# A minibinder for Peroxiredoxin 1

The target is the thioredoxin domain of Peroxiredoxin 1 from Picrophilus torridus: PLIGEKFPEMEVVTNLGNIKLPDDFKGKWFVLFSHPGDFTPVCTTEFFSFAKHHDDFKKLNTELIGLSVDSKISHIEWINWIKQNLKIDIKFPIIADPMGHVATKLGMIQAQSATQTVRAVFIVDDRSTIRAILYYPMETGRNISEILRLIKSLQM

The starting binder has 86 residues: MLEVAILRNDEIPVFYVEPEDETEESVRRVLRRLLRRALGEDLAEEIMKRIHRLIERVVSEPGPPVAYKKDLEDDDLVVLLVEMLR

Predicted complex (target, then binder):
């Protein structure tokens, strides 16, 4: 999908239960962010940063939702590991997409790497319209303050 | 090969560095050099002291990464995650 289009309808499985997108977030903004894999250094560091900023997103009427090809059980164990080792709670849902269906529908799986989700961010407004899409290379994690800045700018 | 992610000031640079071999000493050596370059000598040495024994986990078996977190002055912090890619 492209900027300006409605976010596509789908039912997804997360570590916190099933969610119907975009309808369950109607009236709120949401940030859907994909990651290559649970338990990896970059992704773990990014999730720490998203969790650290979670209240900042809430202040902007914005929910967070993660996405990767990892299983629901992997997500649950990863969150427990982060809590024990980094002392922070991940309270937002993470989509389990082991068949890559969600990533494919969103255009996130590269043809040569059908087994990993790229590092992407979809910013979706409170009318379910895609307002921004960001893609990141492997050599950097995402700057969460920049995502917050962008949402603030779009909401003005 | 080591994959190293460092969170500081909301930036997360990622480094891929190759130790000479998969011994603890070689991993410590390459990691110390990287941390000095990325974070400066004082913080690098503090981190290396704290994770010194955890490097055994990086070398020995597949598993979750080694993690280090420290709050710095003025609500700043550093987070380090390290894993050996196999």
């Amino acid at each position: 999908p492209l900027i300006g289009e409605k976010f596509p309808e789908m039912e997804v499985v997360t570590n916190l239960g099933n969610i119907k997108l975009p309808d369950d977030f109607k009236g709120k903004w949401f940030v859907l962010f994909s990651h290559p894999g649970d338990f990896t250094p970059v992704c773990t560091t990014e999730f720490f940063s998203f969790a650290k900023h979670h209240d900042d997103f809430k202040k902007l009427n914005t929910e967070l939702i993660g996405l990767s090809v990892d299983s629901k059980i992997s997500h649950i164990e990863w969150i427990n590991w982060i809590k024990q080792n980094l002392k922070i709670d991940i309270k937002f849902p993470i989509i389990a997409d082991p068949m890559g269906h969600v990533a494919t529908k969103l255009g996130m799986i590269q043809a040569q790497s059908a087994t990993q989700t790229v590092r992407a961010v979809f910013i979706v407004d409170d009318r379910s319209t895609i307002r921004a899409i960001l893609y990141y290379p492997m050599e950097t994690g995402r700057n969460i303050s920049e995502i917050l800045r962008l949402i603030k700018s779009l909401q003005m | 090969m080591l994959e190293v992610a460092i969170l500081r000031n909301d930036e997360i640079p990622v480094f891929y560095v190759e130790p000479e071999d998969e011994t603890e000493e070689s991993v410590r050596r390459v990691l110390r050099r990287l941390l000095r370059r990325a974070l400066g000598e004082d913080l690098a040495e503090e981190i290396m002291k704290r994770i010194h024994r955890l490097i055994e986990r990086v070398v020995s078996e597949p598993g979750p990464p080694v993690a280090y977190k420290k709050d710095l002055e003025d609500d700043d912090l550093v987070v380090l995650l390290v894993e050996m890619l196999r």

The binder lays a four-stranded sheet across the target helix carrying P41, T45 and F48. Target W81 and L86 lie to one side, and the target loop from M138 to N143 to the other. All structures and outcomes here are computed predictions, not measurements.

Each candidate is compared with the working design, the best so far. Mutated residues belong to the binder, and the partners they touch belong to the target.

## Strands 1 and 2

The first candidate combines L7→I and Y16→F. L7 lies against T45, F48 and S49, while Y16 grazes M138. The calculation strongly disfavors the pair. I7 loses S49, and binder V14 loses its backbone hydrogen bond to target E139. Branching near the backbone may suit position 7 poorly, but neither mutation is isolated.

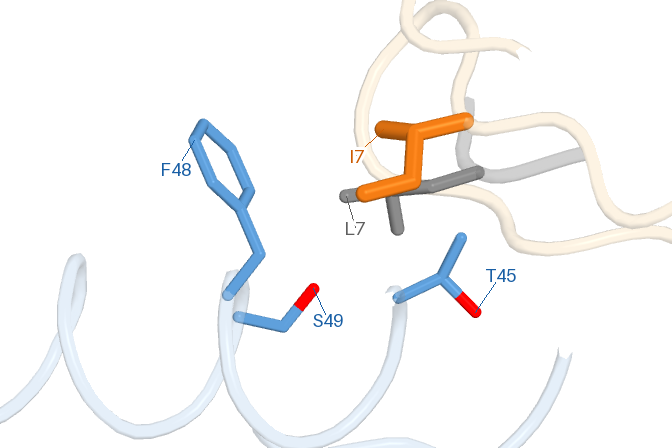
L7→I beside target T45, F48 and S49, with the old side chain gray, the new one orange and target residues blue. Throughout, dashed lines are the polar contacts of just the one model drawn; the discussion ignores those that don't recur across predictions.

L7→V shortens the same leucine, and V14→R replaces a valine nestled against V42, E139 and T140. Predicted binding is much weaker, and the binder can no longer be placed reliably. A long, charged arginine may not fit the valine's space, though the shorter residue 7 could also matter.

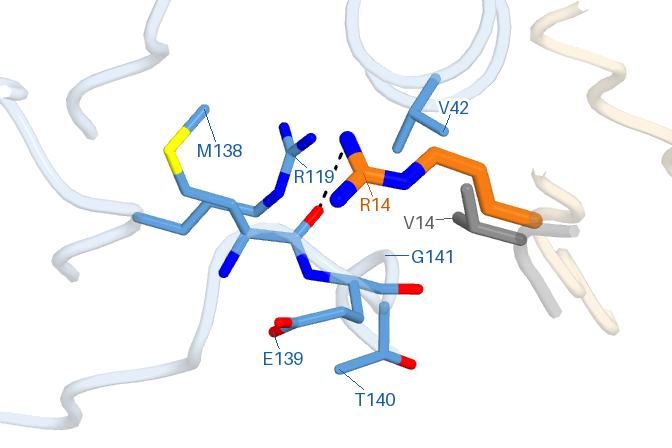
V14→R near target V42, E139 and T140.

## Strand 4 and the edge of the sheet

E83→R reverses the charge of a strand 4 residue resting on P41. This is predicted to improve binding, and it becomes the working design. R83 reaches T40 as well as P41. That wider coverage may outweigh the loss of binder V14's backbone bond to target E139.

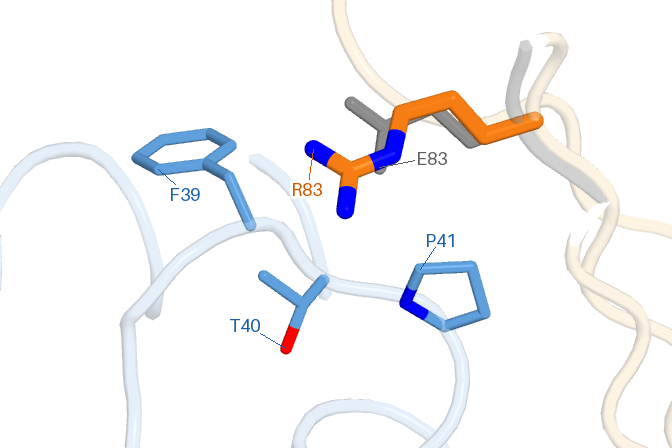
E83→R beside target T40 and P41.

I12→P alters a strand 2 residue that touches T45, E46 and G141 and shares a backbone hydrogen bond with G141. The candidate is strongly disfavored by the calculation. P12 touches only N143, and binder D10 loses its backbone bond to that residue. Proline lacks an amide hydrogen and restricts the backbone, probably distorting this edge.

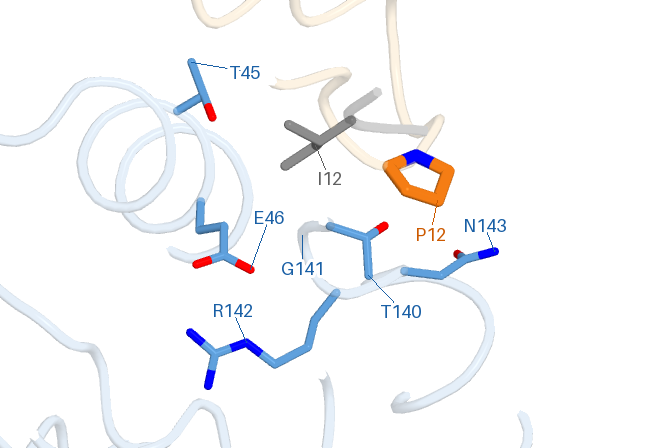
I12→P near target T45, E46, G141 and N143.

In strand 4, L81→P replaces a leucine spanning P41, T44 and W81. The calculation predicts much weaker binding. Only the P41 contact survives at this position, and proline probably disrupts the strand too.

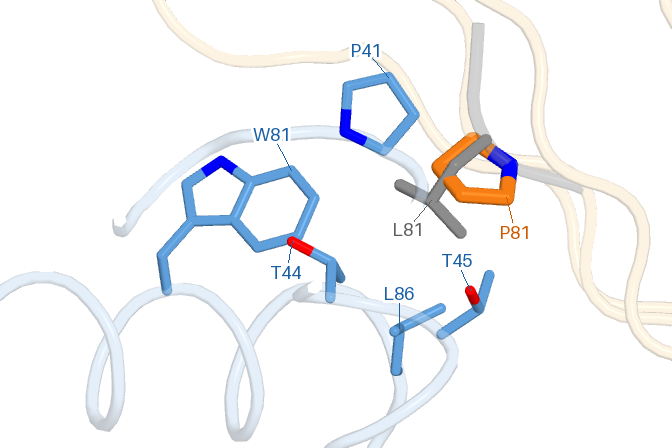
L81→P near target P41, T44 and W81.

## Across the target helix

L7→M exchanges the leucine, now touching T45 and F48, for an unbranched chain. It is predicted to impair binding severely. M7 keeps both partners and adds S49, but binder D10 loses its backbone bond to target N143. Leucine's exact shape may help position the nearby loop.

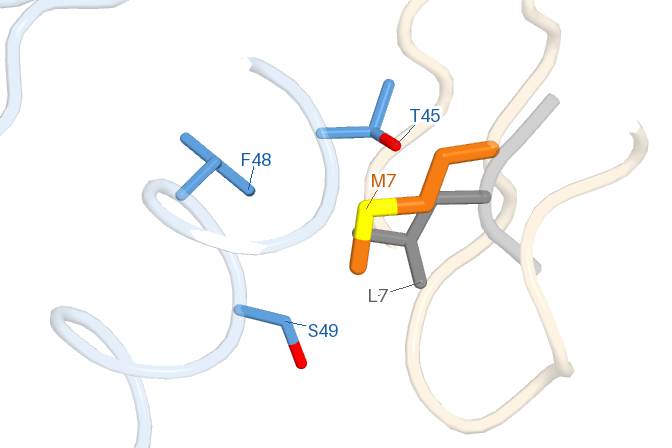
L7→M against target T45, F48 and S49.

The next candidate pairs P13→D, which has no lasting target contact, with L81→V, over P41, T44 and W81. The calculation favors it, and both mutations are kept. V81 trades W81 for T45, while binder A5 gains T45 and binder V79 gains L86. Binder I12 loses its backbone bond to G141. The smaller valine may let the sheet settle onto the helix, although removing proline from strand 2 could also help.

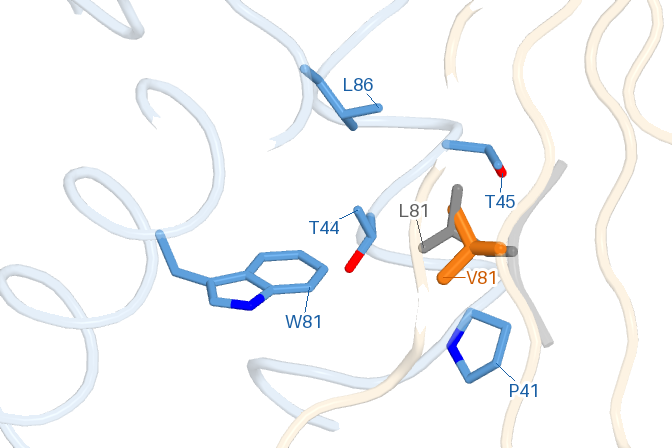
L81→V among target P41, T44, T45 and W81.

## The binder's body and the W81 side

D21→G changes a loop and L34→A the first helix; neither residue steadily touches the target. The pair is predicted to bind more tightly and joins the working design. The new residues also stay clear of the target, so contacts do not explain the gain.

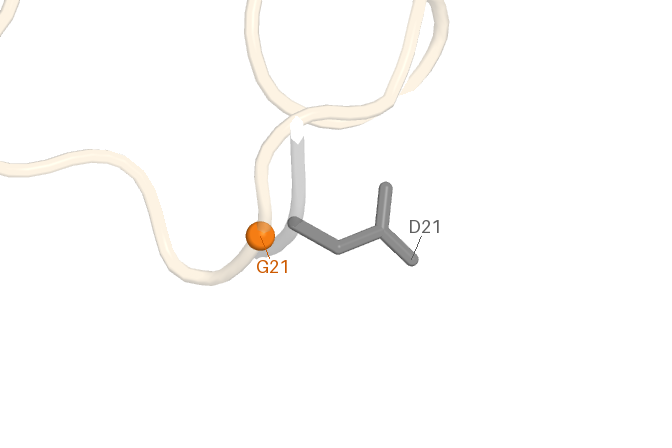
D21→G, with no target residue close enough to draw.

P65→A replaces a loop proline lying against F39 and W81, while V81→L restores leucine over P41, T44 and T45. Together they are predicted to impair binding. Binder L81 adds target W81, but A65 leaves both aromatic rings for P41, and binder L7 loses T45. Losing proline's fit against the rings is a plausible cause, as is the extra bulk at position 81.

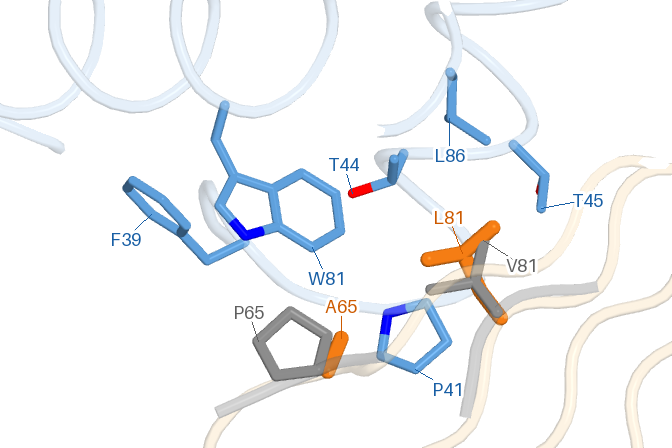
V81→L and P65→A near target F39, P41, T45 and W81.

E3→K and V82→M involve a glutamate resting on P41 and a valine that only brushes it. Binding is predicted to be far weaker. K3 keeps P41 but sits near the like charge of target R119, and M82 meets T40 and P41. Binder D75 gains a salt bridge to target K52, while binder A5, Y16 and A67 lose contacts. Repulsion or added bulk may be shifting the sheet.

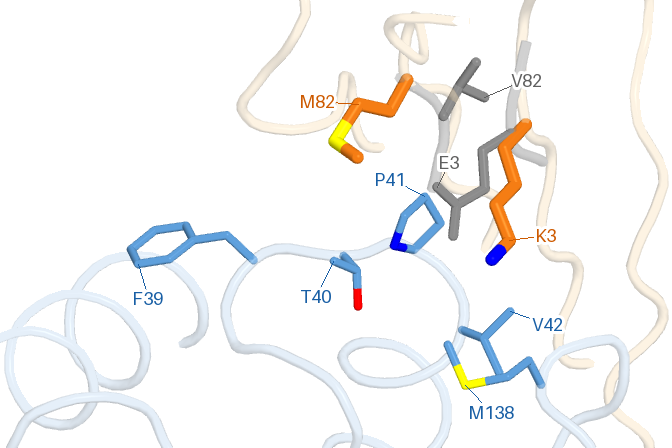
E3→K and V82→M near target T40, P41 and V42.

V66→G removes a strand 3 side chain that just grazes W81. Predicted binding is essentially unchanged, and the working design keeps valine. Glycine grazes W81 too, suggesting that the side chain contributes little.

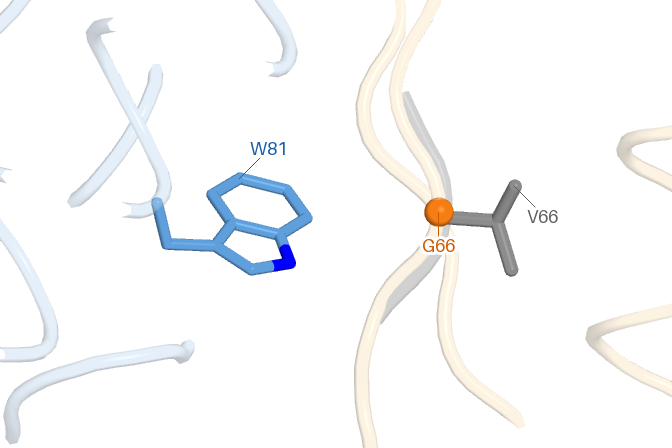
V66→G beside target W81.

## The flanks of the site

I12→L reshapes the residue touching T45, E46 and G141, and K69→L replaces a lysine lying along F48 and L86. The calculation heavily disfavors this combination. L12 retains only T45, L69 trades F48 for K87, and binder D10 loses its backbone bond to N143. Isoleucine's shape may be needed between the target's helix and loop, but either mutation could be responsible.

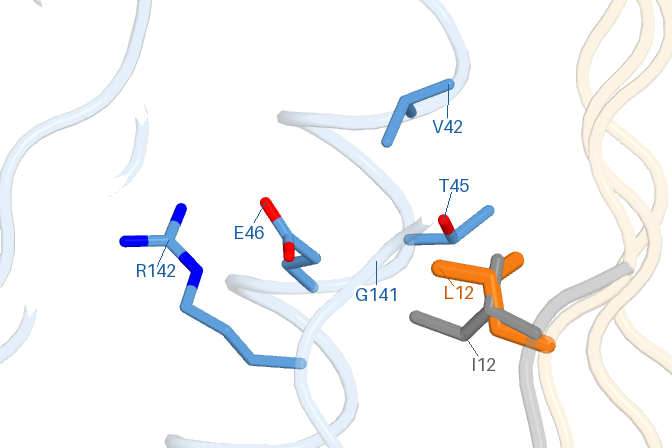
I12→L near target T45, E46 and G141.

Y16→D replaces a tyrosine that now hydrogen-bonds to the backbone of M138. The calculation registers about the same binding, and tyrosine stays. D16 makes no lasting contact, so that bond appears dispensable.

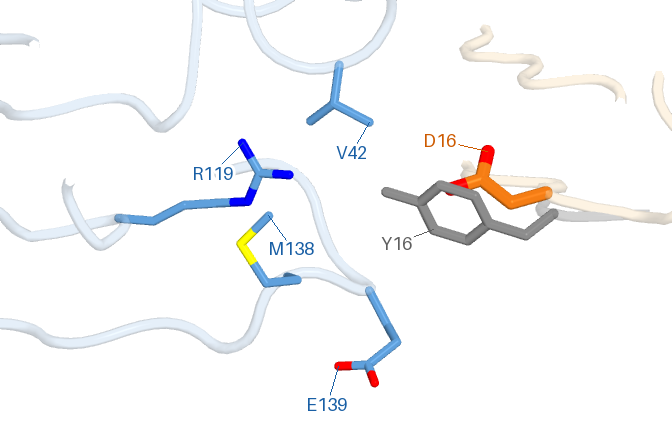
Y16→D near target R119, M138 and E139.

R83→K keeps the positive charge on the residue covering T40 and P41. A large drop in binding is predicted. K83 holds neither partner, which suggests that arginine's reach and flat guanidinium group matter more than charge alone.

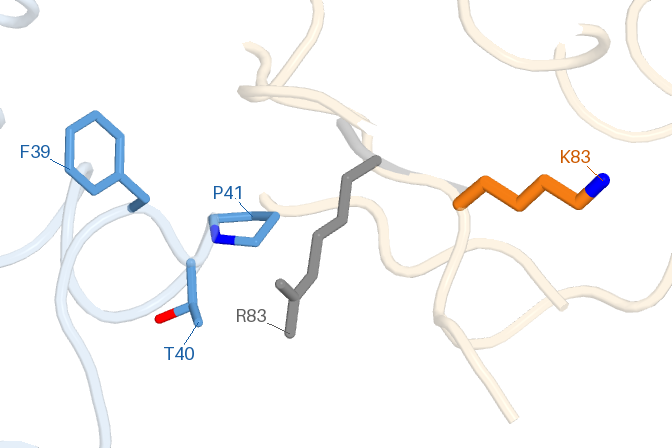
R83→K beside target T40 and P41.

## Around V42 and W81

A5→Y enlarges a residue tucked against P41, V42 and T45, while V14→A trims one touching V42, E139 and T140. This candidate is predicted to bind much more weakly, with no dependable placement on the target. Tyrosine probably crowds the helix, and alanine may leave a gap.

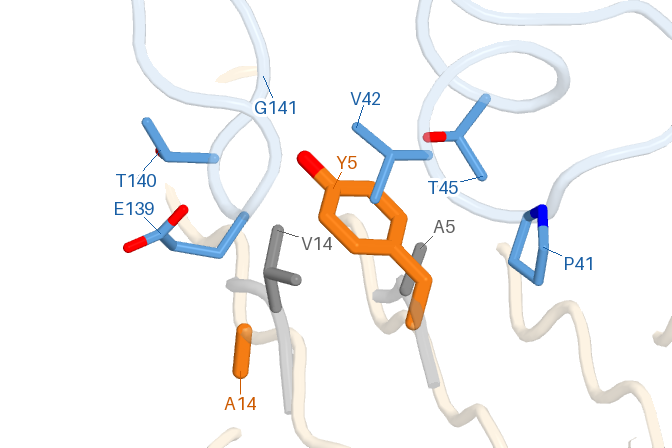
A5→Y and V14→A around target P41, V42, T45 and T140.

Y16→D again removes the bond to M138, this time with P65→K at the contact with F39 and W81. The pair is disfavored by the calculation. D16 has no steady partner, and K65 merely skims W81. Since Y16→D alone changes little, the likely cause is the loss of proline against the aromatic rings.

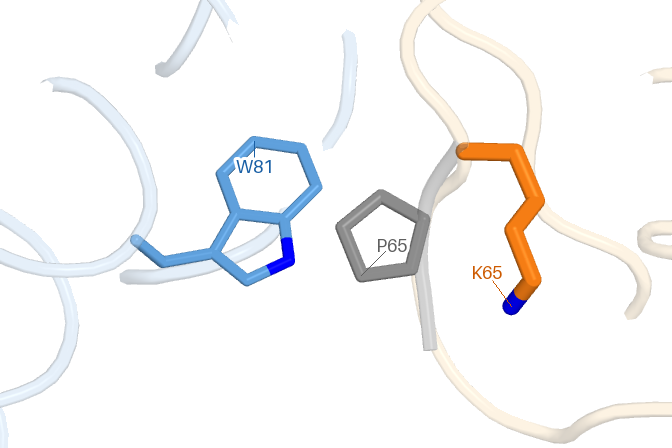
P65→K near target W81, with the old binder laid onto the new pose.

## Strand 1 and the turn beyond it

E3→R changes the glutamate on P41, and L7→M the leucine on T45, F48 and S49. The calculation strongly disfavors them and finds no reliable binding arrangement. Methionine is already costly alone, and arginine may add repulsion from target R119.

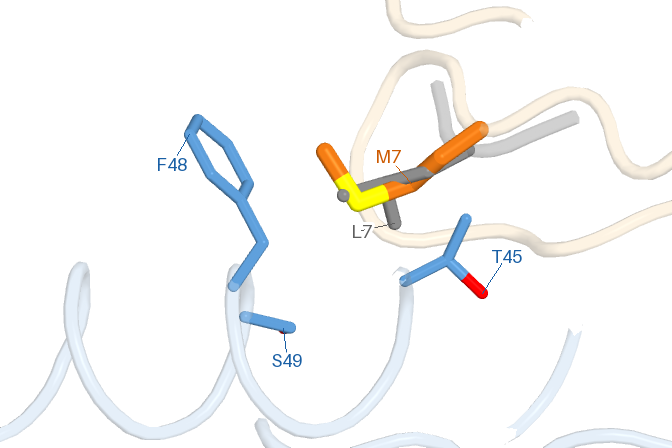
L7→M near target T45, F48 and S49.

L7→F puts a ring at that same position, while E11→K replaces a glutamate hydrogen-bonded to N143. Weaker binding is predicted. F7 keeps F48 and S49 but loses T45, K11 has no steady partner, and binder D10 loses its backbone bond to N143. Both mutations may loosen this corner.

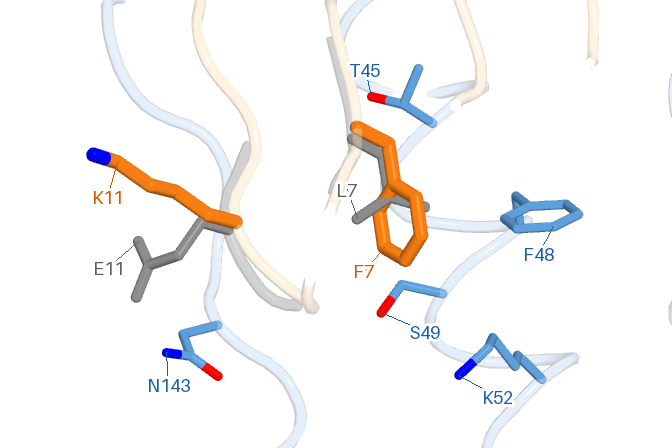
L7→F and E11→K near target T45, F48, S49 and N143.

## What the target wants

The best design carries P13→D, D21→G, L34→A, L81→V and E83→R. It is predicted to bind far more tightly than the start, with a confidently modelled interface.

Its sequence is: MLEVAILRNDEIDVFYVEPEGETEESVRRVLRRALRRALGEDLAEEIMKRIHRLIERVVSEPGPPVAYKKDLEDDDLVVLVVRMLR

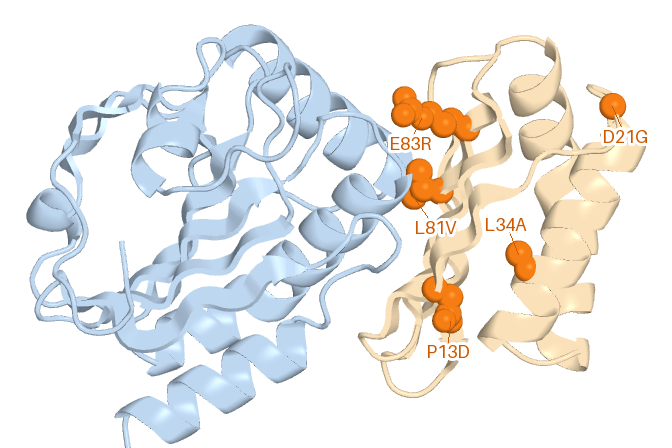
The final complex, with the target pale blue, the binder pale orange and side chains that differ from the start as orange spheres.

The predictions favor closely fitted nonpolar side chains along the target helix from P41 to S49: a small alanine at binder position 5, leucine at 7, isoleucine at 12, and valine at 14 and 81. Several of these preferences rest on paired mutations and remain tentative. Binder L77, V79 and K69 cover target F48.

At the margins, the predictions favor binder P65 against target F39 and W81, and binder R83 over target T40 and P41. Binder D10 and E11 supply hydrogen bonds around target H53, N143 and S145. Binder positions 16 and 66 appear tolerant.

The changes to avoid are proline at binder positions 12 and 81, lysine at 83, and even conservative replacements for L7. Bulk at position 5 and positive charge at position 3, near target R119, are also suspect.